# Tuning a helical minibinder against an SseB family protein

The target is an SseB family protein from Microbacterium, possibly a single domain of it, and the binder is an 87-residue minibinder. All structures and binding effects described here are predicted by computer, and none has been measured.

Target sequence: MSDHRKAIPAVERAILGARQGTLTPETALWALAAAEVYFLAEDEPKGASLPESPVLLEREGHQFLAVFTSGDAMTTYLTGKRAAVRINGFELLQRIPPSVGVVVNPGADAALELPAQGLAEFVHDVRNTPAP

Starting binder sequence: MPYEPRDPKLRRRARRLKRREERILREIRRLEGSRPPNLAFLRRMREVLRRYEDVLDAEEYDEATLDAIELHLDIAEEALRQARRRR

Structure prediction before any mutation:
């Protein structure tokens, strides 16, 4: 039994496992949706609304929202006027446009890309789960 | 006809995970009445956990499978913590 595993948050373990291929990307989505996560906005958020200018990254013509699982993961990207927004992961995923993916902890060894199509399907399936 | 014996350590771990899963499923049901903001997520998680209950009951697991189940139980507990705090 490894005490080290128990000290690491489940979301961090799921992201690492998905990056390494020992866990599925769907497991990482479950972990993100269950956790509190962070994203960066170019301007300070006003009120409870999602800011208008979240930090987006681009790779090969596709846009990704940068999402972080800890304050430490944001250090490289905390520049200028950027503000960190803490939010429940599932609440965030529901607000992401269907054409935009997520990149988790960009710049870290454990960075994980989650394509827009898979995110949209996950959110749709969760929102349309029949009530008992 | 009895099943072939499995590693006793894996079987003991699987029994502990099943008891933990049963507690988590009961907590999800208890919290549904309070209508937490993540109710839809909790309902979907319940479906996922029920599939893992079937795996544990069928004794179709190795250490990697139990690691995955345990991780999902940790994830569900985080969602339950969110539900208790966000009324």
């Amino acid at each position: 039994m490894s005490d080290h595993r128990k000290a690491i948050p489940a979301v961090e373990r799921a992201i690492l496992g998905a990056r390494q291929g020992t866990l599925t990307p769907e497991t990482a989505l479950w972990a993100l949706a269950a956790a509190e996560v962070y994203f960066l906005a170019e301007d300070e958020p006003k009120g409870a609304s999602l800011p208008e200018s979240p930090v987006l990254l681009e790779r090969e013509g596709h846009q990704f929202l940068a999402v972080f699982t800890s304050g430490d993961a944001m250090t490289t990207y905390l520049t200028g006027k950027r503000a960190a927004v803490r939010i429940n992961g599932f609440e965030l995923l529901q607000r992401i446009p269907p054409s935009v993916g997520v990149v988790v902890n960009p710049g870290a060894d454990a960075a994980l890309e989650l394509p827009a199509q898979g995110l949209a399907e996950f959110v749709h399936d969760v929102r349309n789960t029949p009530a008992p | 006809m009895p099943y072939e014996p499995r590693d006793p350590k894996l079987r003991r771990r699987a029994r502990r995970l099943k008891r933990r899963e049963e507690r988590i499923l009961r907590e999800i049901r208890r919290l549904e009445g309070s209508r937490p903001p993540n109710l839809a997520f909790l309902r979907r998680m319940r479906e996922v956990l029920r599939r893992y209950e079937d795996v544990l009951d069928a004794e179709e697991y190795d250490e990697a499978t139990l690691d995955a189940i345990e991780l999902h139980l940790d994830i569900a507990e985080e969602a339950l913590r969110q539900a208790r705090r966000r009324r």

The starting design meets the target mainly through its second and third helices. Binder F41, R44, M45, V48 and I75 gather around target W30, while binder L71 lies against target A10, R13, A14 and L23. Binder D67, D74 and R86 form salt bridges with target R5, R13 and E91, respectively.

Each mutant carries substitutions in the binder and is compared with the incumbent, the best design so far.

## R44E

R44E is predicted to be harmless. Glutamate keeps the arginine's contacts with target W30 and V126 and adds a hydrogen bond to T129. The charge reversal makes little difference, which suggests that the nonpolar stem shared by both side chains matters more than the tip. The starting design remains the incumbent.

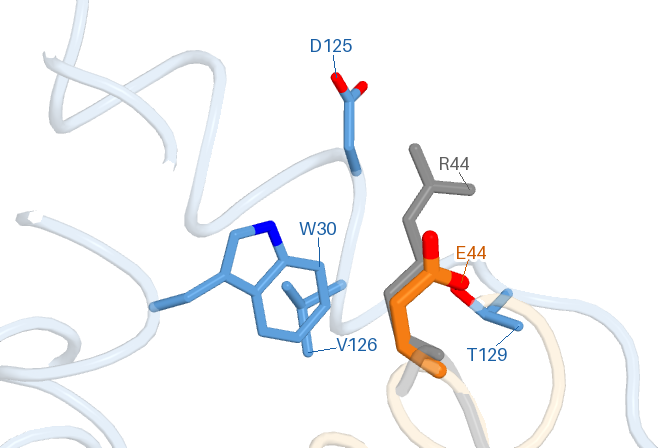
R44E beside target W30, D125, V126 and T129, with the old side chain in gray, the new one in orange and target residues in blue. The close-ups each come from a single predicted structure, whose polar contacts are dashed; the discussion ignores those that don't recur across predictions.

## A40P

A40P is expected to enhance affinity. In the second helix, alanine only grazes target V126, whereas proline rests against F90. Elsewhere, binder A79 gains target A34 and binder Q82 gains E36, while binder R43 loses A131. Proline's compact, nonpolar ring plausibly suits the aromatic F90, and its rigidity may steady the start of the helix. This mutant becomes the incumbent.

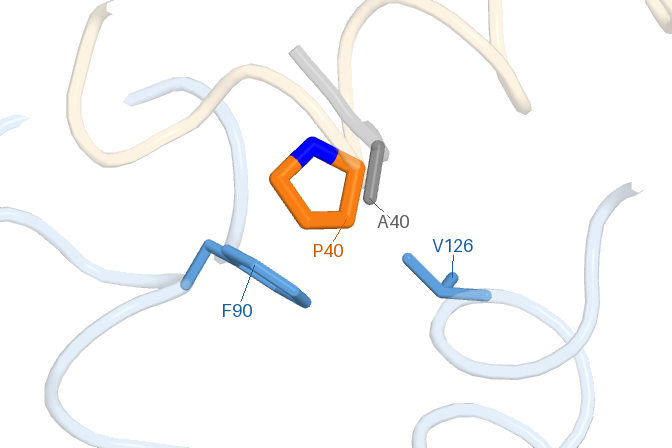
A40P with target F90 and V126.

## H72A

H72A is predicted to be tolerated. The histidine, in the third helix, brushes target T27 and W30, and alanine makes no lasting contact. The imidazole ring apparently contributes little, and the incumbent stands.

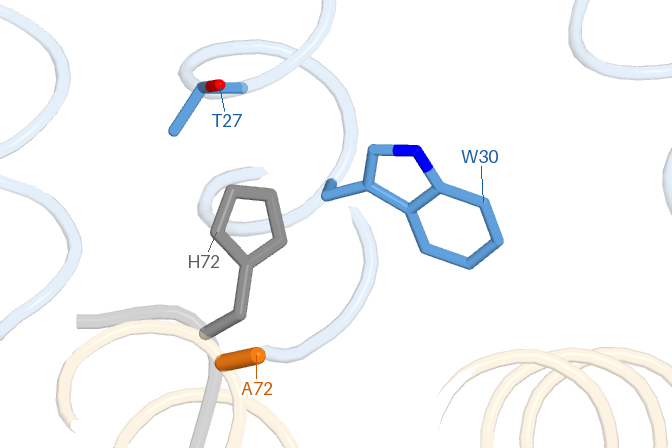
H72A with target T27 and W30.

## L71F and I75P

Together, L71F and I75P come out far behind in the prediction. Leucine touches target A10 and L23, while phenylalanine touches R13 and L23. Proline keeps the isoleucine's contacts with target W30 and A31 and adds A10. Binder H72 gains W30, but binder R44 loses it and binder E78 loses A35. A proline inside a helix removes a backbone hydrogen bond and may distort it, though the phenylalanine could also be responsible.

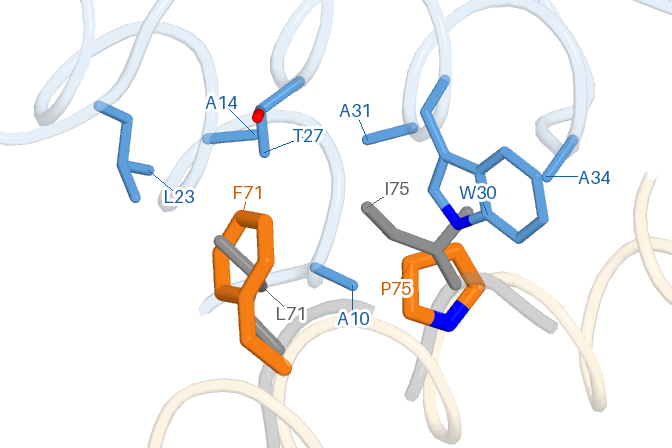
L71F and I75P with target A10, A14, L23, T27, W30, A31 and A34.

## L71Y and I75M

The pairing of L71Y with I75M is predicted to be severely damaging. Tyrosine retains target L23 but loses A10, and methionine touches W30 and A31 just as isoleucine does. The lost contact hints that a flat ring fits poorly at position 71, but the two effects cannot be separated.

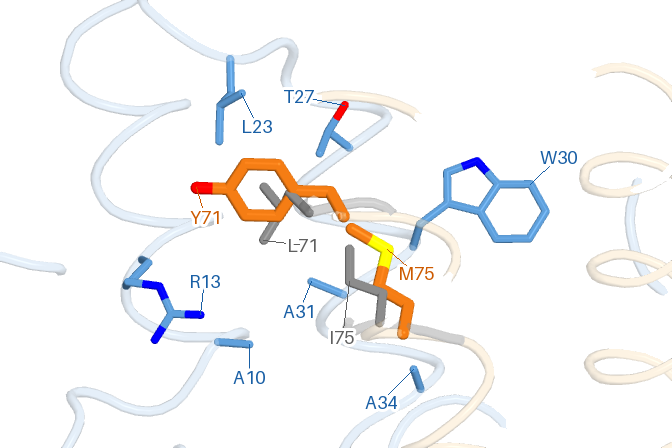
L71Y and I75M with target A10, R13, L23, T27, W30, A31 and A34.

## H72W

H72W underperforms in silico. Tryptophan lies more firmly against target T27 and W30 than histidine does, and binder R43 regains A131. However, binder I75 loses W30, P40 loses F90 and R46 loses P132. The local gain may come at the cost of how the rest of the binder sits.

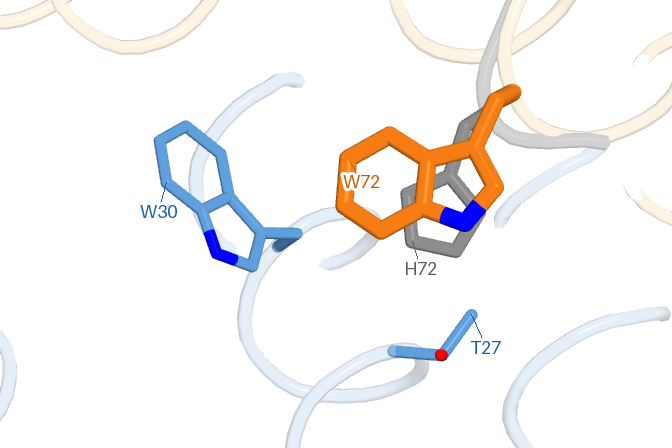
H72W with target T27 and W30.

## R43K

R43K leaves predicted affinity essentially unchanged. The arginine, in the second helix, only skims target T129. Lysine keeps the charge but has no consistent partner, and binder R46 loses target P132. These contacts near the target's C-terminus seem to matter little, and the substitution is not kept.

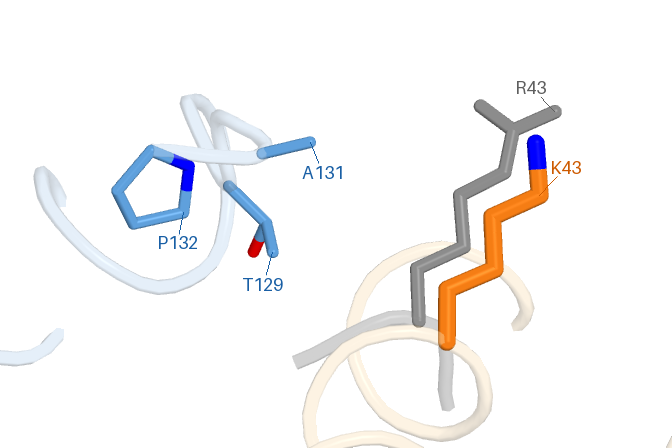
R43K with target T129, A131 and P132.

## H72Q

H72Q is expected to reduce affinity. Glutamine keeps a faint contact with target T27 but not with W30. Binder P40 loses target F90 and binder L71 loses L23, while R43 gains A131. Since alanine is tolerated here, losing the histidine ring is an unlikely cause, and the local contacts do not explain the decline.

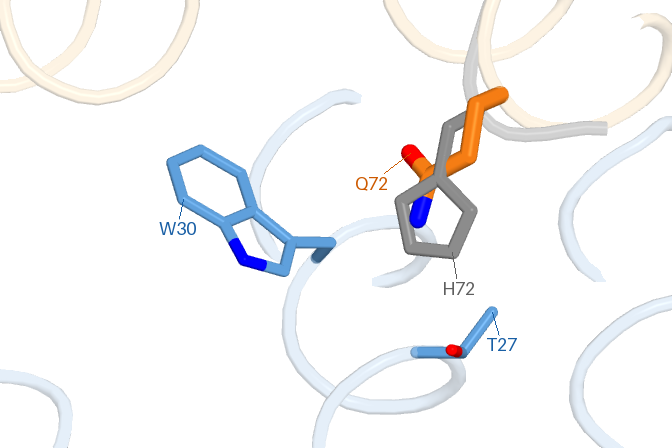
H72Q with target T27 and W30.

## P40F and L71H

Combining P40F with L71H is predicted to be very harmful. Phenylalanine leaves target F90 and makes only glancing contact with V126 and R127. Histidine keeps target L23 but exchanges A10 for R13. Binder F41 also loses F90, and E78 and A79 lose target A35 and A34, respectively. Two nonpolar patches are disturbed at once, so either substitution could be to blame.

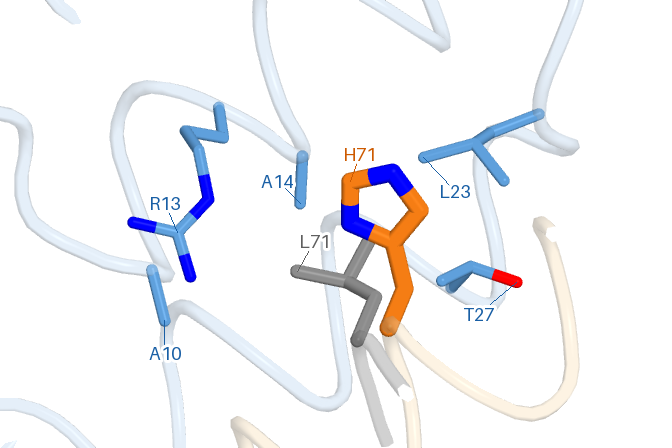
L71H with target A10, R13, A14, L23 and T27.

## N38E

The N38E mutant comes out behind in the prediction. Asparagine, in the loop before the second helix, lightly touches target N88 and F90, and glutamate touches neither. Binder E78 loses target A35, while R43 gains A131. Asparagine often caps the start of a helix, a role glutamate fills less well, but these small contact changes leave the cause uncertain.

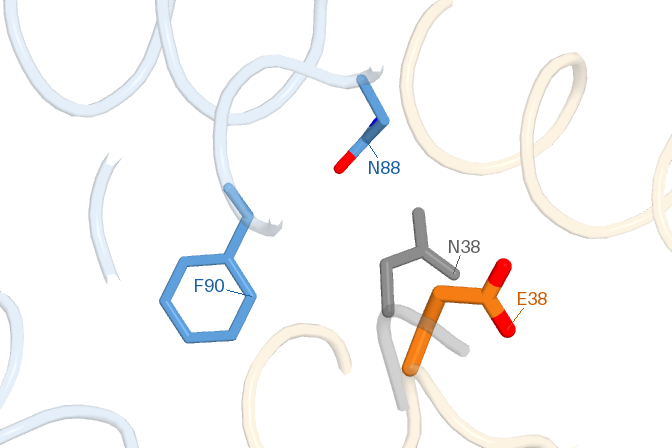
N38E with target N88 and F90.

## P40Y and R44Q

With P40Y and R44Q, the binder underperforms badly in silico. Tyrosine gives up target F90 for a slight touch on V126. Glutamine keeps target W30 and hydrogen-bonds to T129, but loses the arginine's contact with V126. Binder F41 loses F90 and A79 loses A34. The resemblance to the P40F mutant casts suspicion on a large ring at position 40, although neither mutant isolates it.

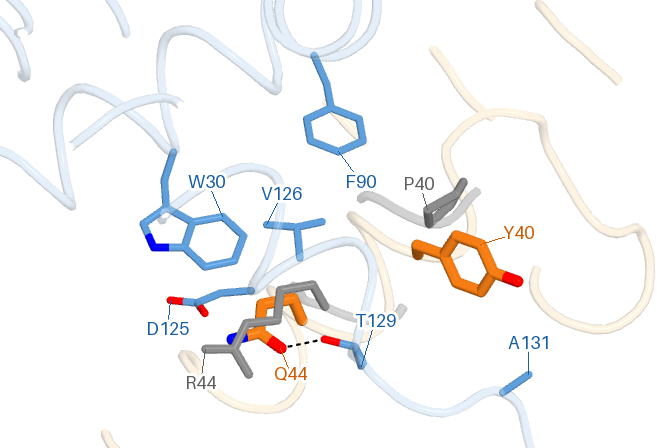
P40Y and R44Q with target W30, F90, D125, V126, T129 and A131.

## E32D

E32D is predicted to be tolerated. The glutamate, in the first helix, lies off the interface, and aspartate just reaches target P132. Binder R43 also gains P132, while binder R13 approaches the like-charged target R5. Shortening a peripheral acid seems to matter little, and the incumbent stays.

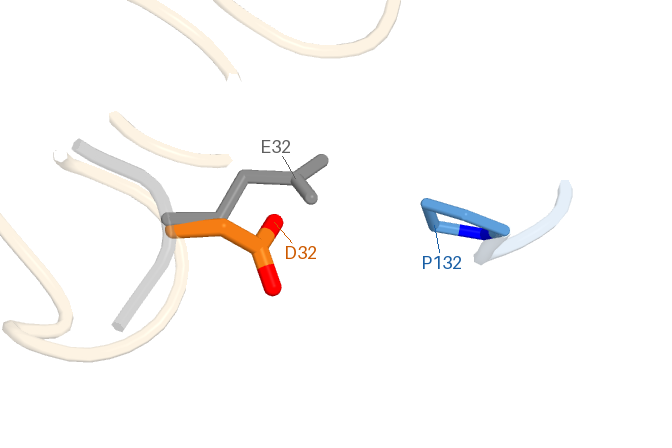
E32D with target P132.

## R85Y

R85Y comes out level in the prediction. The arginine, at the end of the third helix, forms a salt bridge with target E36 but also sits near the positive target R86. Tyrosine engages neither, and binder E47 gains target T129. Removing an attraction and a repulsion together may roughly cancel, and the substitution is not adopted.

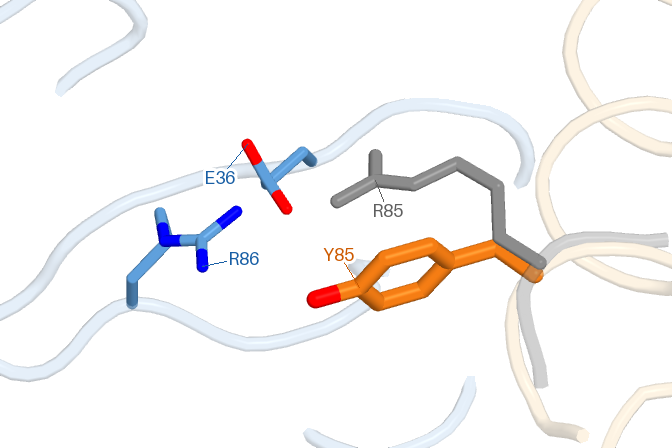
R85Y with target E36 and R86.

## L71E

On its own, L71E is expected to reduce affinity sharply. Glutamate keeps target L23 and forms a salt bridge with R13, but loses A10. Burying a carboxylate costs it favorable interactions with water, and in this largely nonpolar site the new ion pair probably cannot repay that cost.

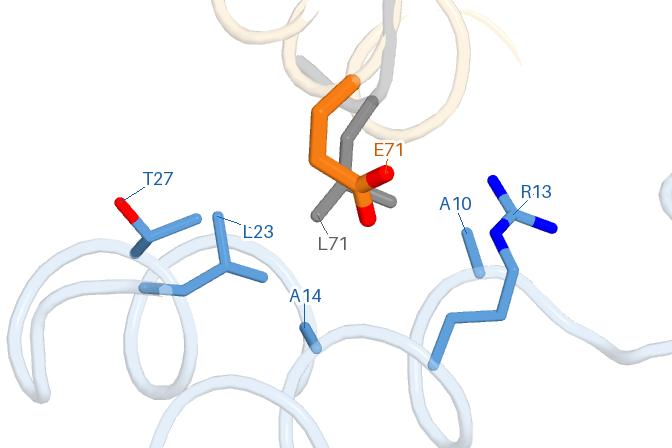
L71E with target A10, R13, A14, L23 and T27.

## P40M and R44L

The mutant carrying P40M and R44L falls far behind in the prediction. Methionine lies against target R127 instead of F90, whereas leucine preserves the arginine's contacts with W30, V126 and T129. Position 40 is thus the likelier source of the loss, though a cost from the leucine cannot be excluded.

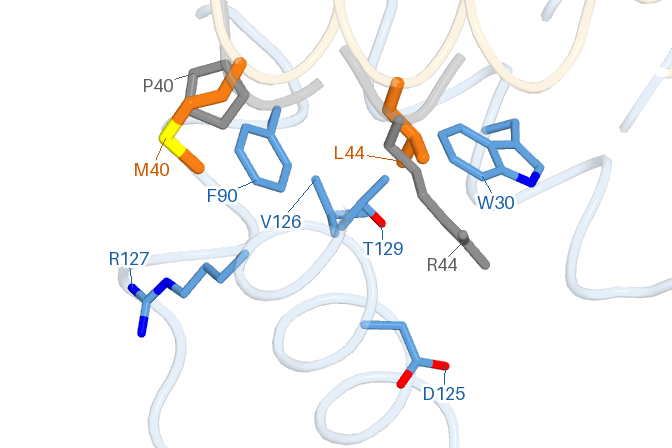
P40M and R44L with target W30, F90, D125, V126, R127 and T129.

## L71T

L71T is predicted to be harmful, though less so than L71E. Threonine loses target A10 and only brushes L23 and T27, while binder R43 gains P132. Shorter and more polar than leucine, it probably leaves the site underfilled. Like the other replacements at this position, it fails to span A10 and L23.

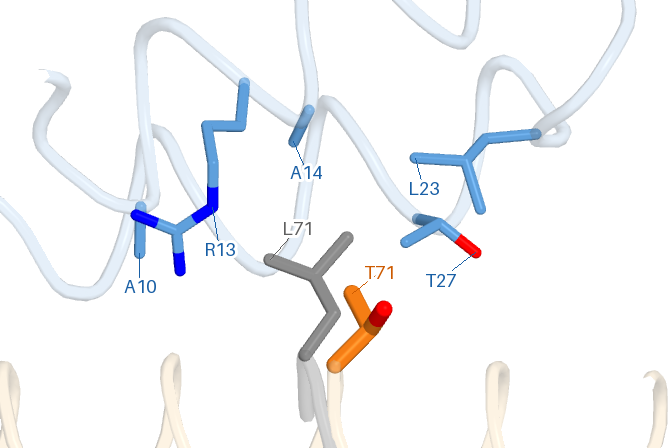
L71T with target A10, R13, A14, L23 and T27.

## E78D and Q82Y

Jointly, E78D and Q82Y are predicted to be advantageous. Aspartate keeps the glutamate's contact with target A34 but lets go of A35. Where glutamine touches target A35 and E36, tyrosine reaches N88 and E91 and hydrogen-bonds to E91. Binder R86 loses its salt bridge to E91, and binder E47 gains target T129. Tyrosine offers both a broad surface and a hydrogen-bond donor, which may suit this polar edge, but the credit belongs to the pair. Both substitutions enter the new incumbent.

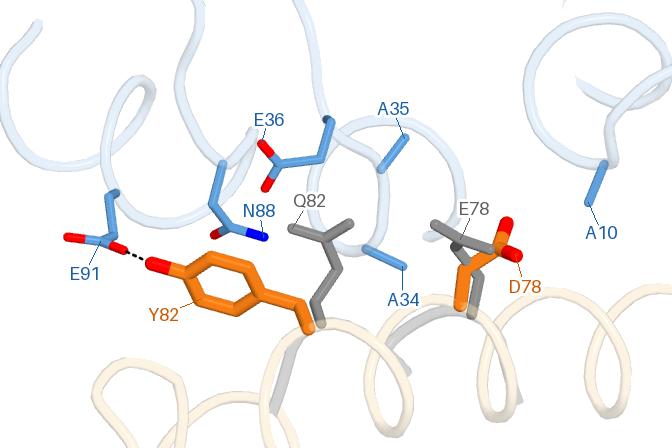
E78D and Q82Y with target A10, A34, A35, E36, N88 and E91.

## M1P and H72F

M1P with H72F is predicted to be harmless. Neither residue at the binder's N-terminus engages the target. Phenylalanine settles against target W30, which histidine only grazes. Binder F41 gains target V126 while P40 loses F90, so gains and losses may balance. The incumbent is retained.

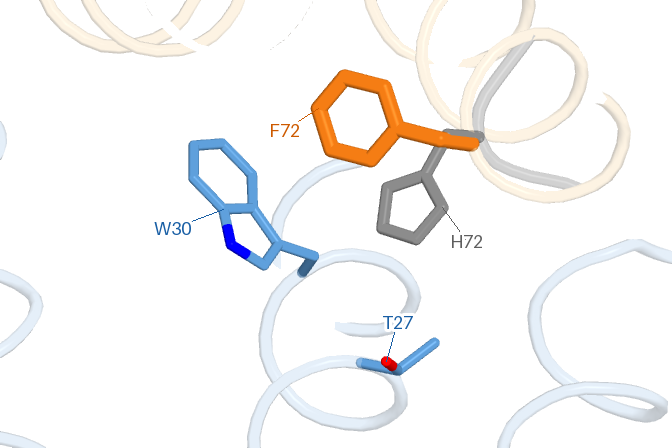
H72F with target T27 and W30.

## The final design

The best design carries A40P, E78D and Q82Y. It comes out far ahead of the starting design in the prediction, and its interface is modelled with confidence.

Final binder sequence: MPYEPRDPKLRRRARRLKRREERILREIRRLEGSRPPNLPFLRRMREVLRRYEDVLDAEEYDEATLDAIELHLDIAEDALRYARRRR

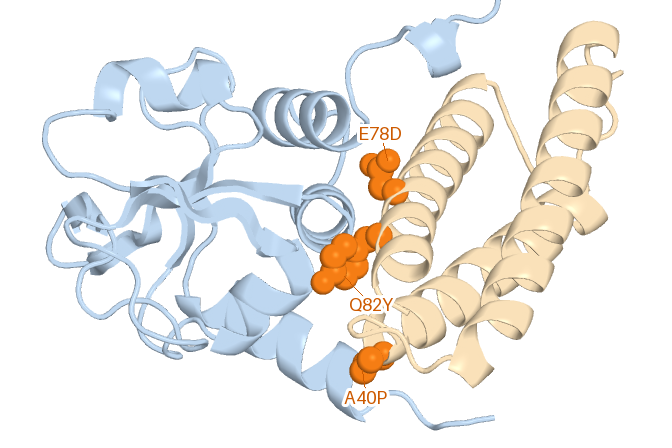
The final complex, with the target in pale blue, the binder in pale orange and the side chains that differ from the start as orange spheres.

## What this target wants from a binder

The predictions favor a largely nonpolar core around target W30, supplied by binder F41, M45, V48, I75 and R44, where glutamate also serves. Beside it, they favor proline at position 40, facing target F90, and leucine at 71, reaching A10 and L23. Polar contacts flank this core: binder D74 pairs with target R13, and Y82, favored in combination with D78, hydrogen-bonds to target E91.

The predictions argue against charged or small polar residues at 71 and against glutamate at 38. Rings at 71, large side chains at 40, and proline or methionine at 75 also look risky, although each appears only in double mutants. Position 72 accepts alanine, and phenylalanine alongside M1P, but disfavors tryptophan and glutamine, so size alone is no guide there. Positions 32, 43 and 85 tolerate the substitutions tried. Above all, the predictions favor preserving the nonpolar fit over trading it for a new salt bridge.